Client: My target is an archaeal protein containing a polymerase beta nucleotidyltransferase domain. The site spans helices, a strand and loops, mixing hydrophobic and charged residues.

Target sequence: MVEEKLKQRISHDFEFIKRQVQGIILFGSYADDSYTIRSDIDICLVAGGRSVKEIFNMFLAEAVTEKYDIKIFETLPLYMKAEILENSVIIWTDNEFELSYYLYKWRRLIEDQLIIRQKLTDEF

Starting minibinder, 65 residues: NEEEEEEKELMMIYIIYLLFKLYRLIKKLRRMIDNGEDEEEIKRIIEEIKEAVPELIIQLIAFFN

In silico complex, binder last:
């Protein structure tokens, strides 16, 4: 379980961008307790229907990039989206229901891709 | 078409992110070597660079195919 102090610190550090994103997700080594003290903290910003370009430009201008490895969910290759959806912690969202549904749609899309690959050998 | 152009735009943003990350890591590595930092920490940065380079190459190939 990710410590509450870490969640609050991340949420505070990303305050500047909350109006531009649908959600802020912690993933990688800090989400699964495999990190070292010197590891960068892996953060995924979820744009939803908002501007990816604007989000990218905003965090490039901020010093926060020195502590965090920041990705934008919608820009990622499918395999990385899958990894984040499987092992991540929601830090902040402007609407829990809307974010959960958005991520659920992505999870379904990814699962359908896997099911299509399996259909040649399995009907279920 | 518009969907292919949007996908390539998002892919390009990720490629630019990888370039920026690689630049930042190389700059950090140079600073750590100049400052005589611990070999274990330098090795960790080198491993991050070794992971980022193949990812960038894969995305560039995908972008131009």
């Amino acid at each position: 379980m990710v410590e509450e102090k870490l969640k609050q610190r991340i949420s505070h550090d990303f305050e500047f961008i909350k109006r531009q994103v649908q959600g802020i997700i912690l993933f990688g080594s800090y989400a699964d307790d495999s990190y070292t003290i010197r590891s960068d903290i892996d953060i995924c910003l979820v744009a939803g229907g908002r501007s990816v370009k604007e989000i990218f430009n905003m965090f490039l201008a901020e010093a926060v990039t020195e502590k965090y490895d920041i990705k934008i969910f919608e820009t990622l290759p499918l395999y990385m989206k899958a990894e984040i959806l499987e092992n991540s912690v929601i830090i902040w969202t402007d609407n829990e229901f809307e974010l959960s549904y958005y991520l659920y749609k992505w999870r379904r899309l990814i699962e359908d891709q896997l099911i299509i690959r399996q259909k040649l050998t399995d009907e279920f | 078409n518009e969907e292919e152009e949007e996908e390539k735009e998002l892919m390009m943003i990720y490629i630019i992110y990888l370039l920026f990350k690689l630049y930042r890591l190389i700059k950090k590595l140079r600073r750590m070597i100049d400052n005589g930092e611990d070999e274990e920490e330098i090795k960790r940065i080198i491993e991050e660079i070794k992971e980022a380079v193949p990812e960038l190459i894969i995305q560039l190939i995908a972008f131009f195919n």

Consultant: All structures and binding outcomes here are computational predictions, not measurements. The binder's first helix lies across target F56, L60 and T75, while its second reaches target R38 and Y79. Each variant mutates the best binder so far, the parent, and is carried forward only if it scores higher.

Client: What do M11→E, K28→R and A52→N do?

Consultant: This variant scores below the parent. Binder R28 gains a salt bridge to target D40, but binder R44 loses its hydrogen bond to the target's R38 backbone. Positions 11 and 52 make no lasting contact, and the cause is unclear.

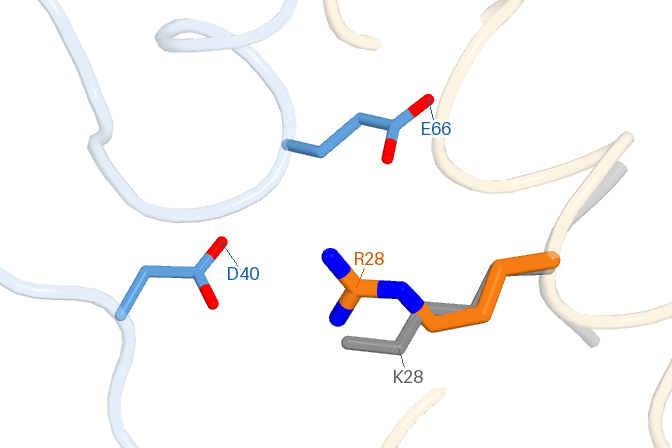
Binder K28→R near target D40 and E66, with the old side chain gray, the new one orange and target residues blue. Throughout, dashed lines are the polar contacts of just the one model drawn; the text follows the consensus of the predictions, so the two can differ.

Client: And L10→V, Y14→W and R44→G?

Consultant: They are expected to reduce affinity sharply, and the binder cannot be placed reliably. In the parent, L10 touches target V52, E74 and T75, Y14 covers target T75 through P77, and R44 holds target R38. Disturbing any of these could matter.

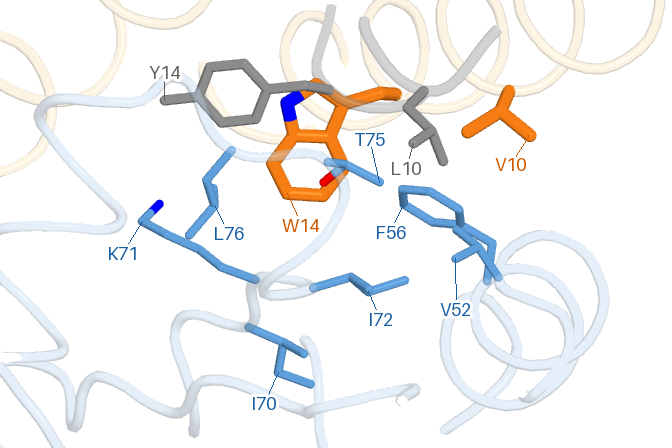
Binder Y14→W and L10→V beside target V52, T75 and L76.

Client: How about L10→R, Y17→F and F20→I?

Consultant: The variant is predicted to bind more weakly. Without its hydroxyl, binder residue 17 packs more broadly but cannot hydrogen-bond to target D69 and K71. Binder R10 leaves target V52, and I20 only grazes target L60, so lost hydrophobic contact may contribute.

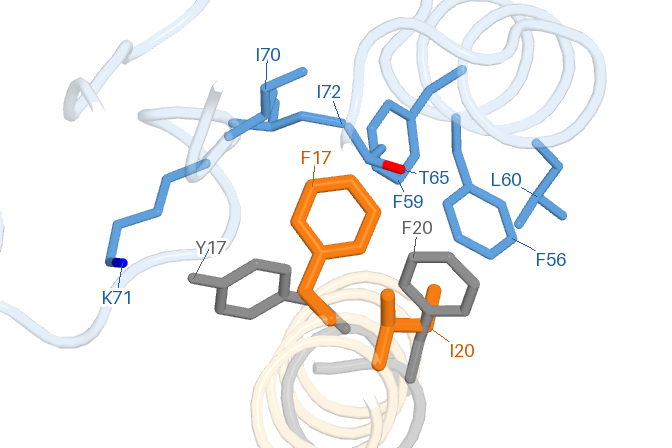
Binder Y17→F and F20→I among target F56, L60 and K71.

Client: What happens with E9→K, Y14→W and R44→H?

Consultant: The result is far inferior by the score, with no dependable binding arrangement. Binder E9 has no steady partner to lose, so suspicion falls on the bulkier ring at 14 or the removal of the arginine holding target R38.

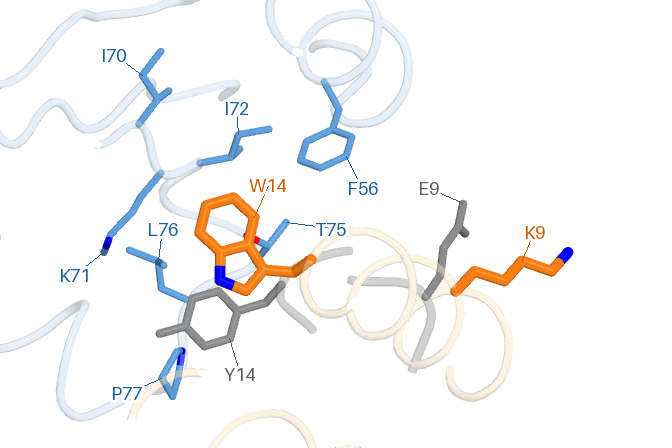
Binder Y14→W and E9→K with target T75, L76 and P77.

Client: And E9→Y, Y14→H and E37→I?

Consultant: Predicted binding is much weaker, and the binder's placement is uncertain. Histidine offers target L76 and P77 less hydrophobic surface than tyrosine, and isoleucine cannot keep binder E37's salt bridge to target R38. Either might contribute.

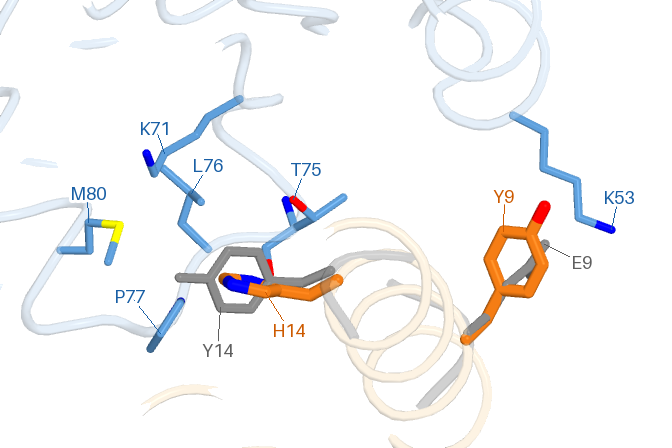
Binder Y14→H and E9→Y, overlaid on the parent's pose, near target K53, L76 and P77.

Client: What about I16→L, Y17→Q and A62→I?

Consultant: This variant is predicted to bind more tightly and becomes the parent. Binder Q17 trades tyrosine's hydrogen bonds for new ones to target T75 and the I72 backbone, while still lying against F56. An amide both donates and accepts hydrogen bonds, which plausibly suits this strand edge, though its effect is not isolated. Binder L16 stays on target F56, and I62 makes no steady contact.

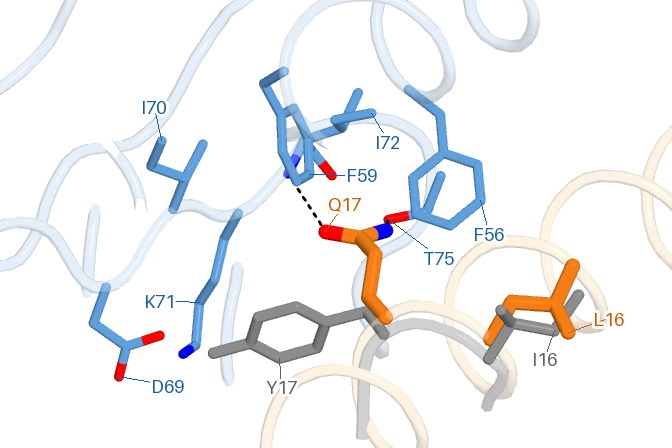
Binder Y17→Q and I16→L beside target F56, I72 and T75.

Client: How do L10→K, F20→Y and E55→Q fare?

Consultant: They score below the new parent. Binder Y20 adds a hydrogen bond to target T65, but K10 loses target V52 and Q55 loses the hydrogen bond to target Y79. Those losses may outweigh the gain.

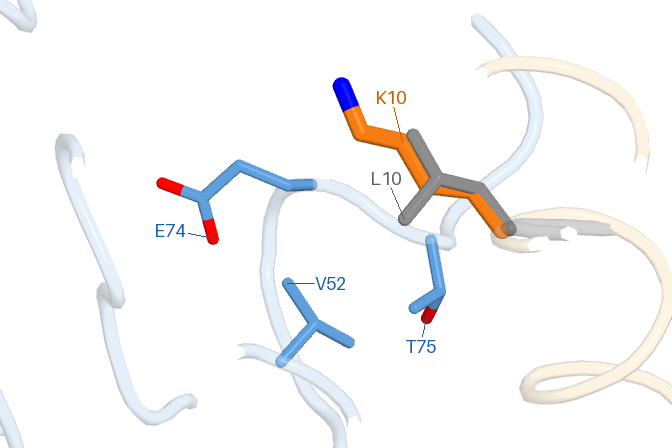
Binder L10→K near target V52, E74 and T75.

Client: And F20→Y with E41→M and Q59→A?

Consultant: These mutations are expected to reduce affinity. Binder Y20 additionally reaches target F59, while A59 gives up a faint touch on target P77. Binder M41 still rests on target R38 but cannot pair with its charge, a plausible cost.

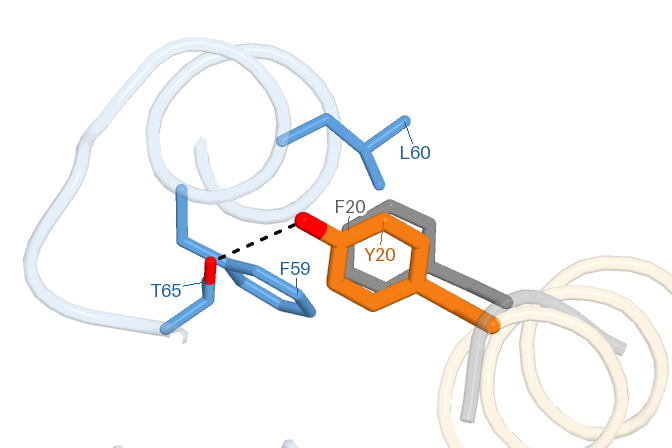
Binder F20→Y beside target F59, L60 and T65.

Client: What of Q17→R, K21→L and K28→L?

Consultant: The variant scores far below the parent and has no trustworthy pose. Arginine may fit poorly where binder Q17 meets the target's I72 backbone, and leucine cannot reproduce binder K21's salt bridge to target D69.

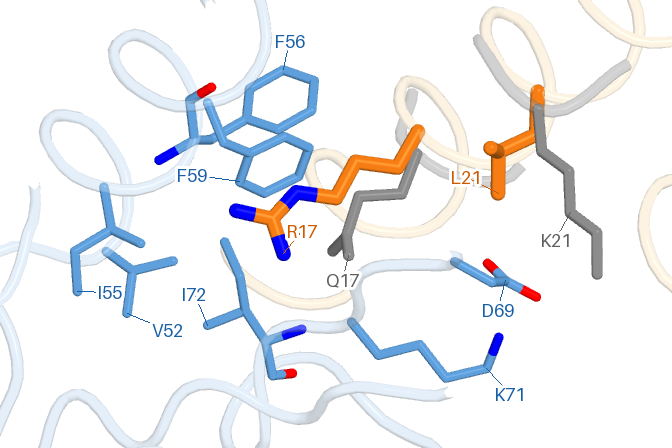
Binder Q17→R and K21→L, overlaid on the parent's pose, near target F56, D69 and I72.

Client: And L10→R, Q17→K and R24→E?

Consultant: Much weaker binding is predicted, without a reliable geometry. Binder positions 10 and 17 would bring charges against hydrophobic target V52 and F56, which may be costly. Position 24, beside target T65 in the parent, also reverses charge.

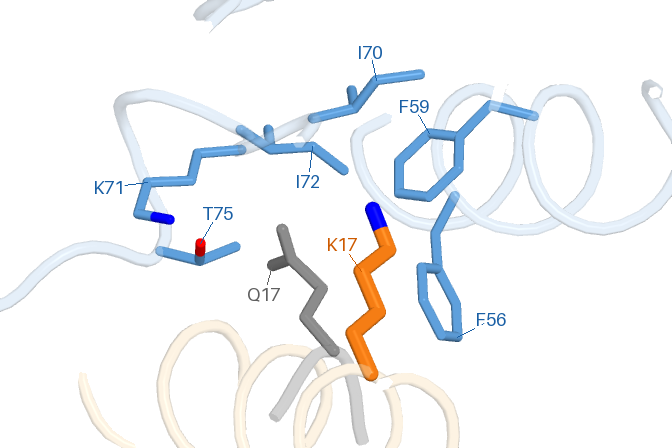
Binder Q17→K, overlaid on the parent's pose, among target F56, I72 and T75.

Client: How about Y14→F, K21→L and E48→Y?

Consultant: Expected affinity falls steeply, and the new contacts are unknown because the pose is doubtful. Replacing binder E48 removes a like charge near target D40, but binder Y14's hydroxyl and K21's pairing with target D69 go too.

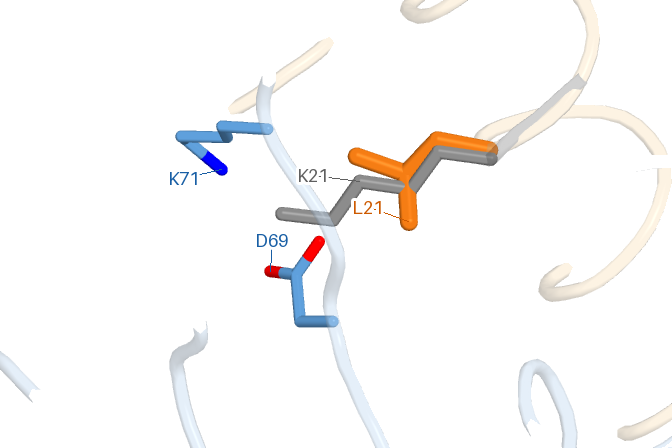
Binder K21→L, overlaid on the parent's pose, beside target D69 and K71.

Client: What do M11→L, F20→H and R44→Y give?

Consultant: The variant is superior by the score and becomes the parent. Binder H20 keeps contact with target L60 and T65, and Y44 lies against target R38, adding a hydrogen bond to its backbone. That bond may help, but the mutations are not tested separately. Binder L11 stays off the interface.

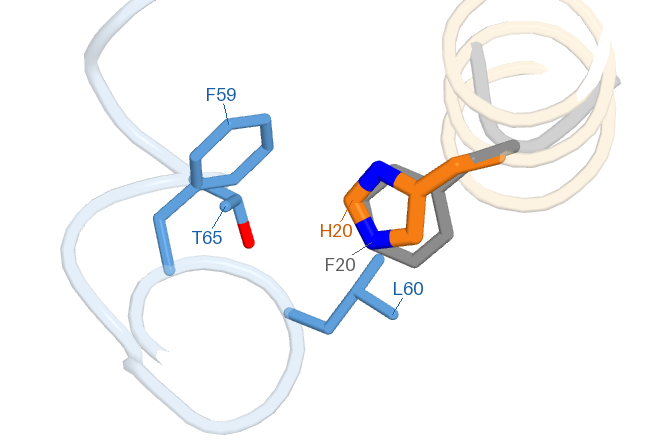
Binder F20→H near target F59, L60 and T65.

Client: And K21→R, R24→V and K28→R?

Consultant: Together they are expected to enhance affinity, and they carry forward. Binder R21 forms salt bridges with target D40 and D69, where lysine pairs only with D69. Binder V24 gives up its bridge to target D40 but still touches T65, while binder R28 engages target D40 and the E66 backbone. Arginine's broad charged tip at 21 and 28 probably suits this acidic patch.

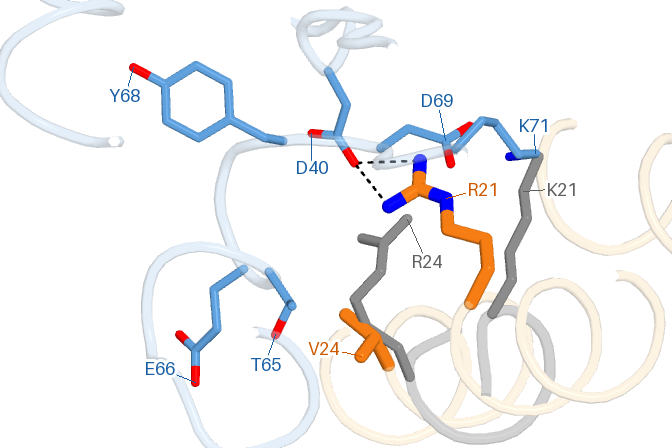
Binder K21→R and R24→V beside target D40, T65 and D69.

Client: What about R28→Y, R31→A and E41→V?

Consultant: This variant is predicted to bind more weakly. The mutations remove salt bridges to target D40, E66 and R38, respectively, and the replacements find no steady partners. Charge pairing here seems useful, at least collectively.

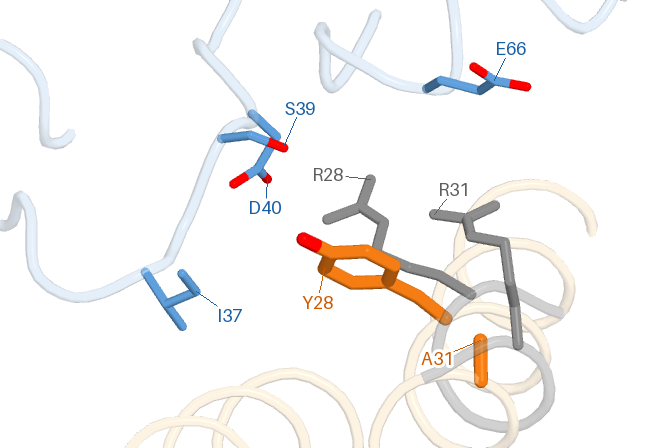
Binder R28→Y and R31→A near target D40 and E66.

Client: And K8→R, D38→S and K50→E?

Consultant: The variant scores about level with the parent, which stays. None of these positions touches the target consistently before or after, which probably explains why.

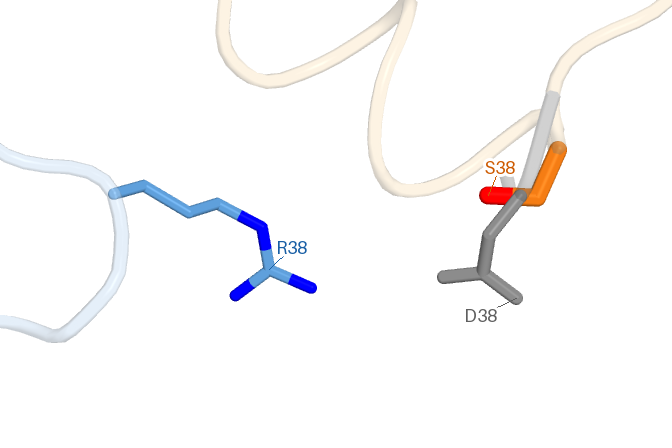
Binder D38→S with target R38.

Client: How do L16→W, Q17→F and E55→W do?

Consultant: They are far inferior by the score. The new rings at 16 and 17 sit on target F56, and binder W55 on target Y79, but hydrogen bonds to target I72, T75 and Y79 vanish. Aromatic bulk appears a poor substitute.

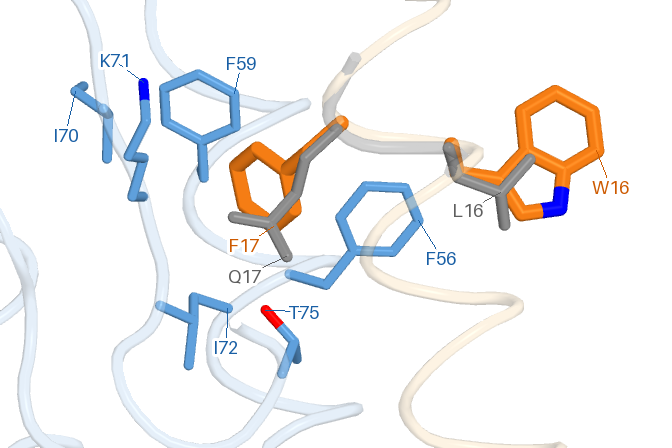
Binder Q17→F and L16→W among target F56, F59 and I72.

Client: And Y14→F, Q17→R and Y44→F?

Consultant: Predicted affinity drops greatly. Binder R17 gains a salt bridge to target D69 and a bond to the I70 backbone, but loses glutamine's hydrogen bonds and approaches positively charged target K71. Binder F14 exchanges target K71 for M80, and binder F44 cannot keep tyrosine's current hydrogen bond to target S39. The new contacts apparently do not compensate.

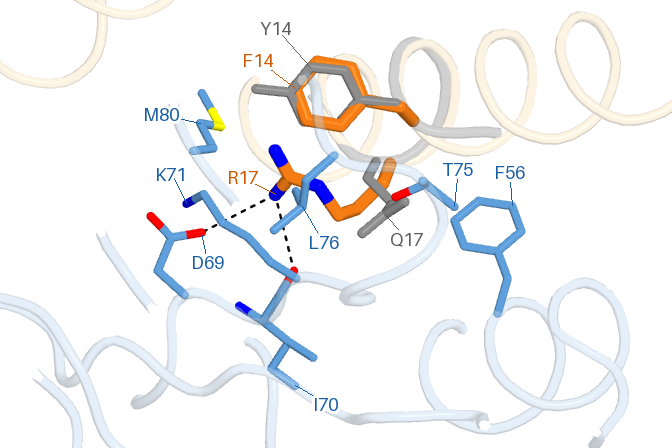
Binder Q17→R and Y14→F near target D69, K71 and M80.

Client: What about L16→T, R28→A and E55→H?

Consultant: This variant scores far below the parent. Binder A28 loses target D40 and E66, and binder H55 merely brushes target Y79. Binder T16 still touches target F56, but its unmutated neighbor Q17 shifts its hydrogen bonding from target I72 and T75 to I70, suggesting indirect damage too.

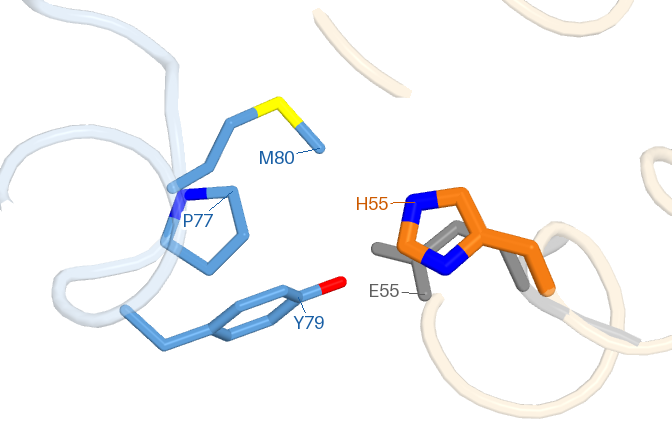
Binder E55→H beside target P77, Y79 and M80.

Client: Which design is best overall?

Consultant: The one combining M11→L, I16→L, Y17→Q, F20→H, K21→R, R24→V, K28→R, R44→Y and A62→I. It is predicted to bind much more tightly than the start, with a well-defined interface.

Final sequence: NEEEEEEKELLMIYILQLLHRLYVLIKRLRRMIDNGEDEEEIKYIIEEIKEAVPELIIQLIIFFN

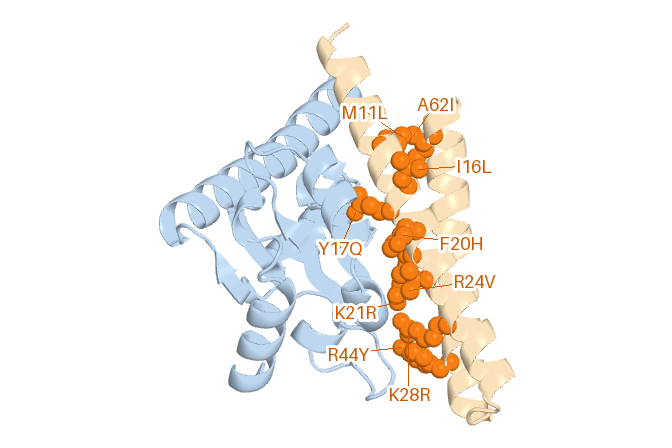
The final complex, with the target pale blue, the binder pale orange and side chains differing from the start as orange spheres.

Client: What does this target want from a binder?

Consultant: The predictions favor hydrophobic binder L10, I13 and L16 over target V52, F56 and T75, next to a neutral amide at 17 that bonds to target T75 and the I72 backbone. They favor tyrosine at 14 over target L76 and P77: every variant replacing it scores far lower, though always with other mutations present. Binder H20 and V24 cover the target's L60 and T65 patch.

Around this center they favor complementary charges, with binder arginines at 21, 28 and 31 facing target D69, D40 and E66, and binder E41 facing target R38. Binder Y44 and E55 supply hydrogen bonds to target S39 and Y79.

They disfavor positive charge at binder 10 or 17, replacing hydrogen-bonding groups with hydrophobic rings, and removing the salt bridges at 21, 28, 31 and 41. Because the mutations come in groups, each single-position preference remains an inference.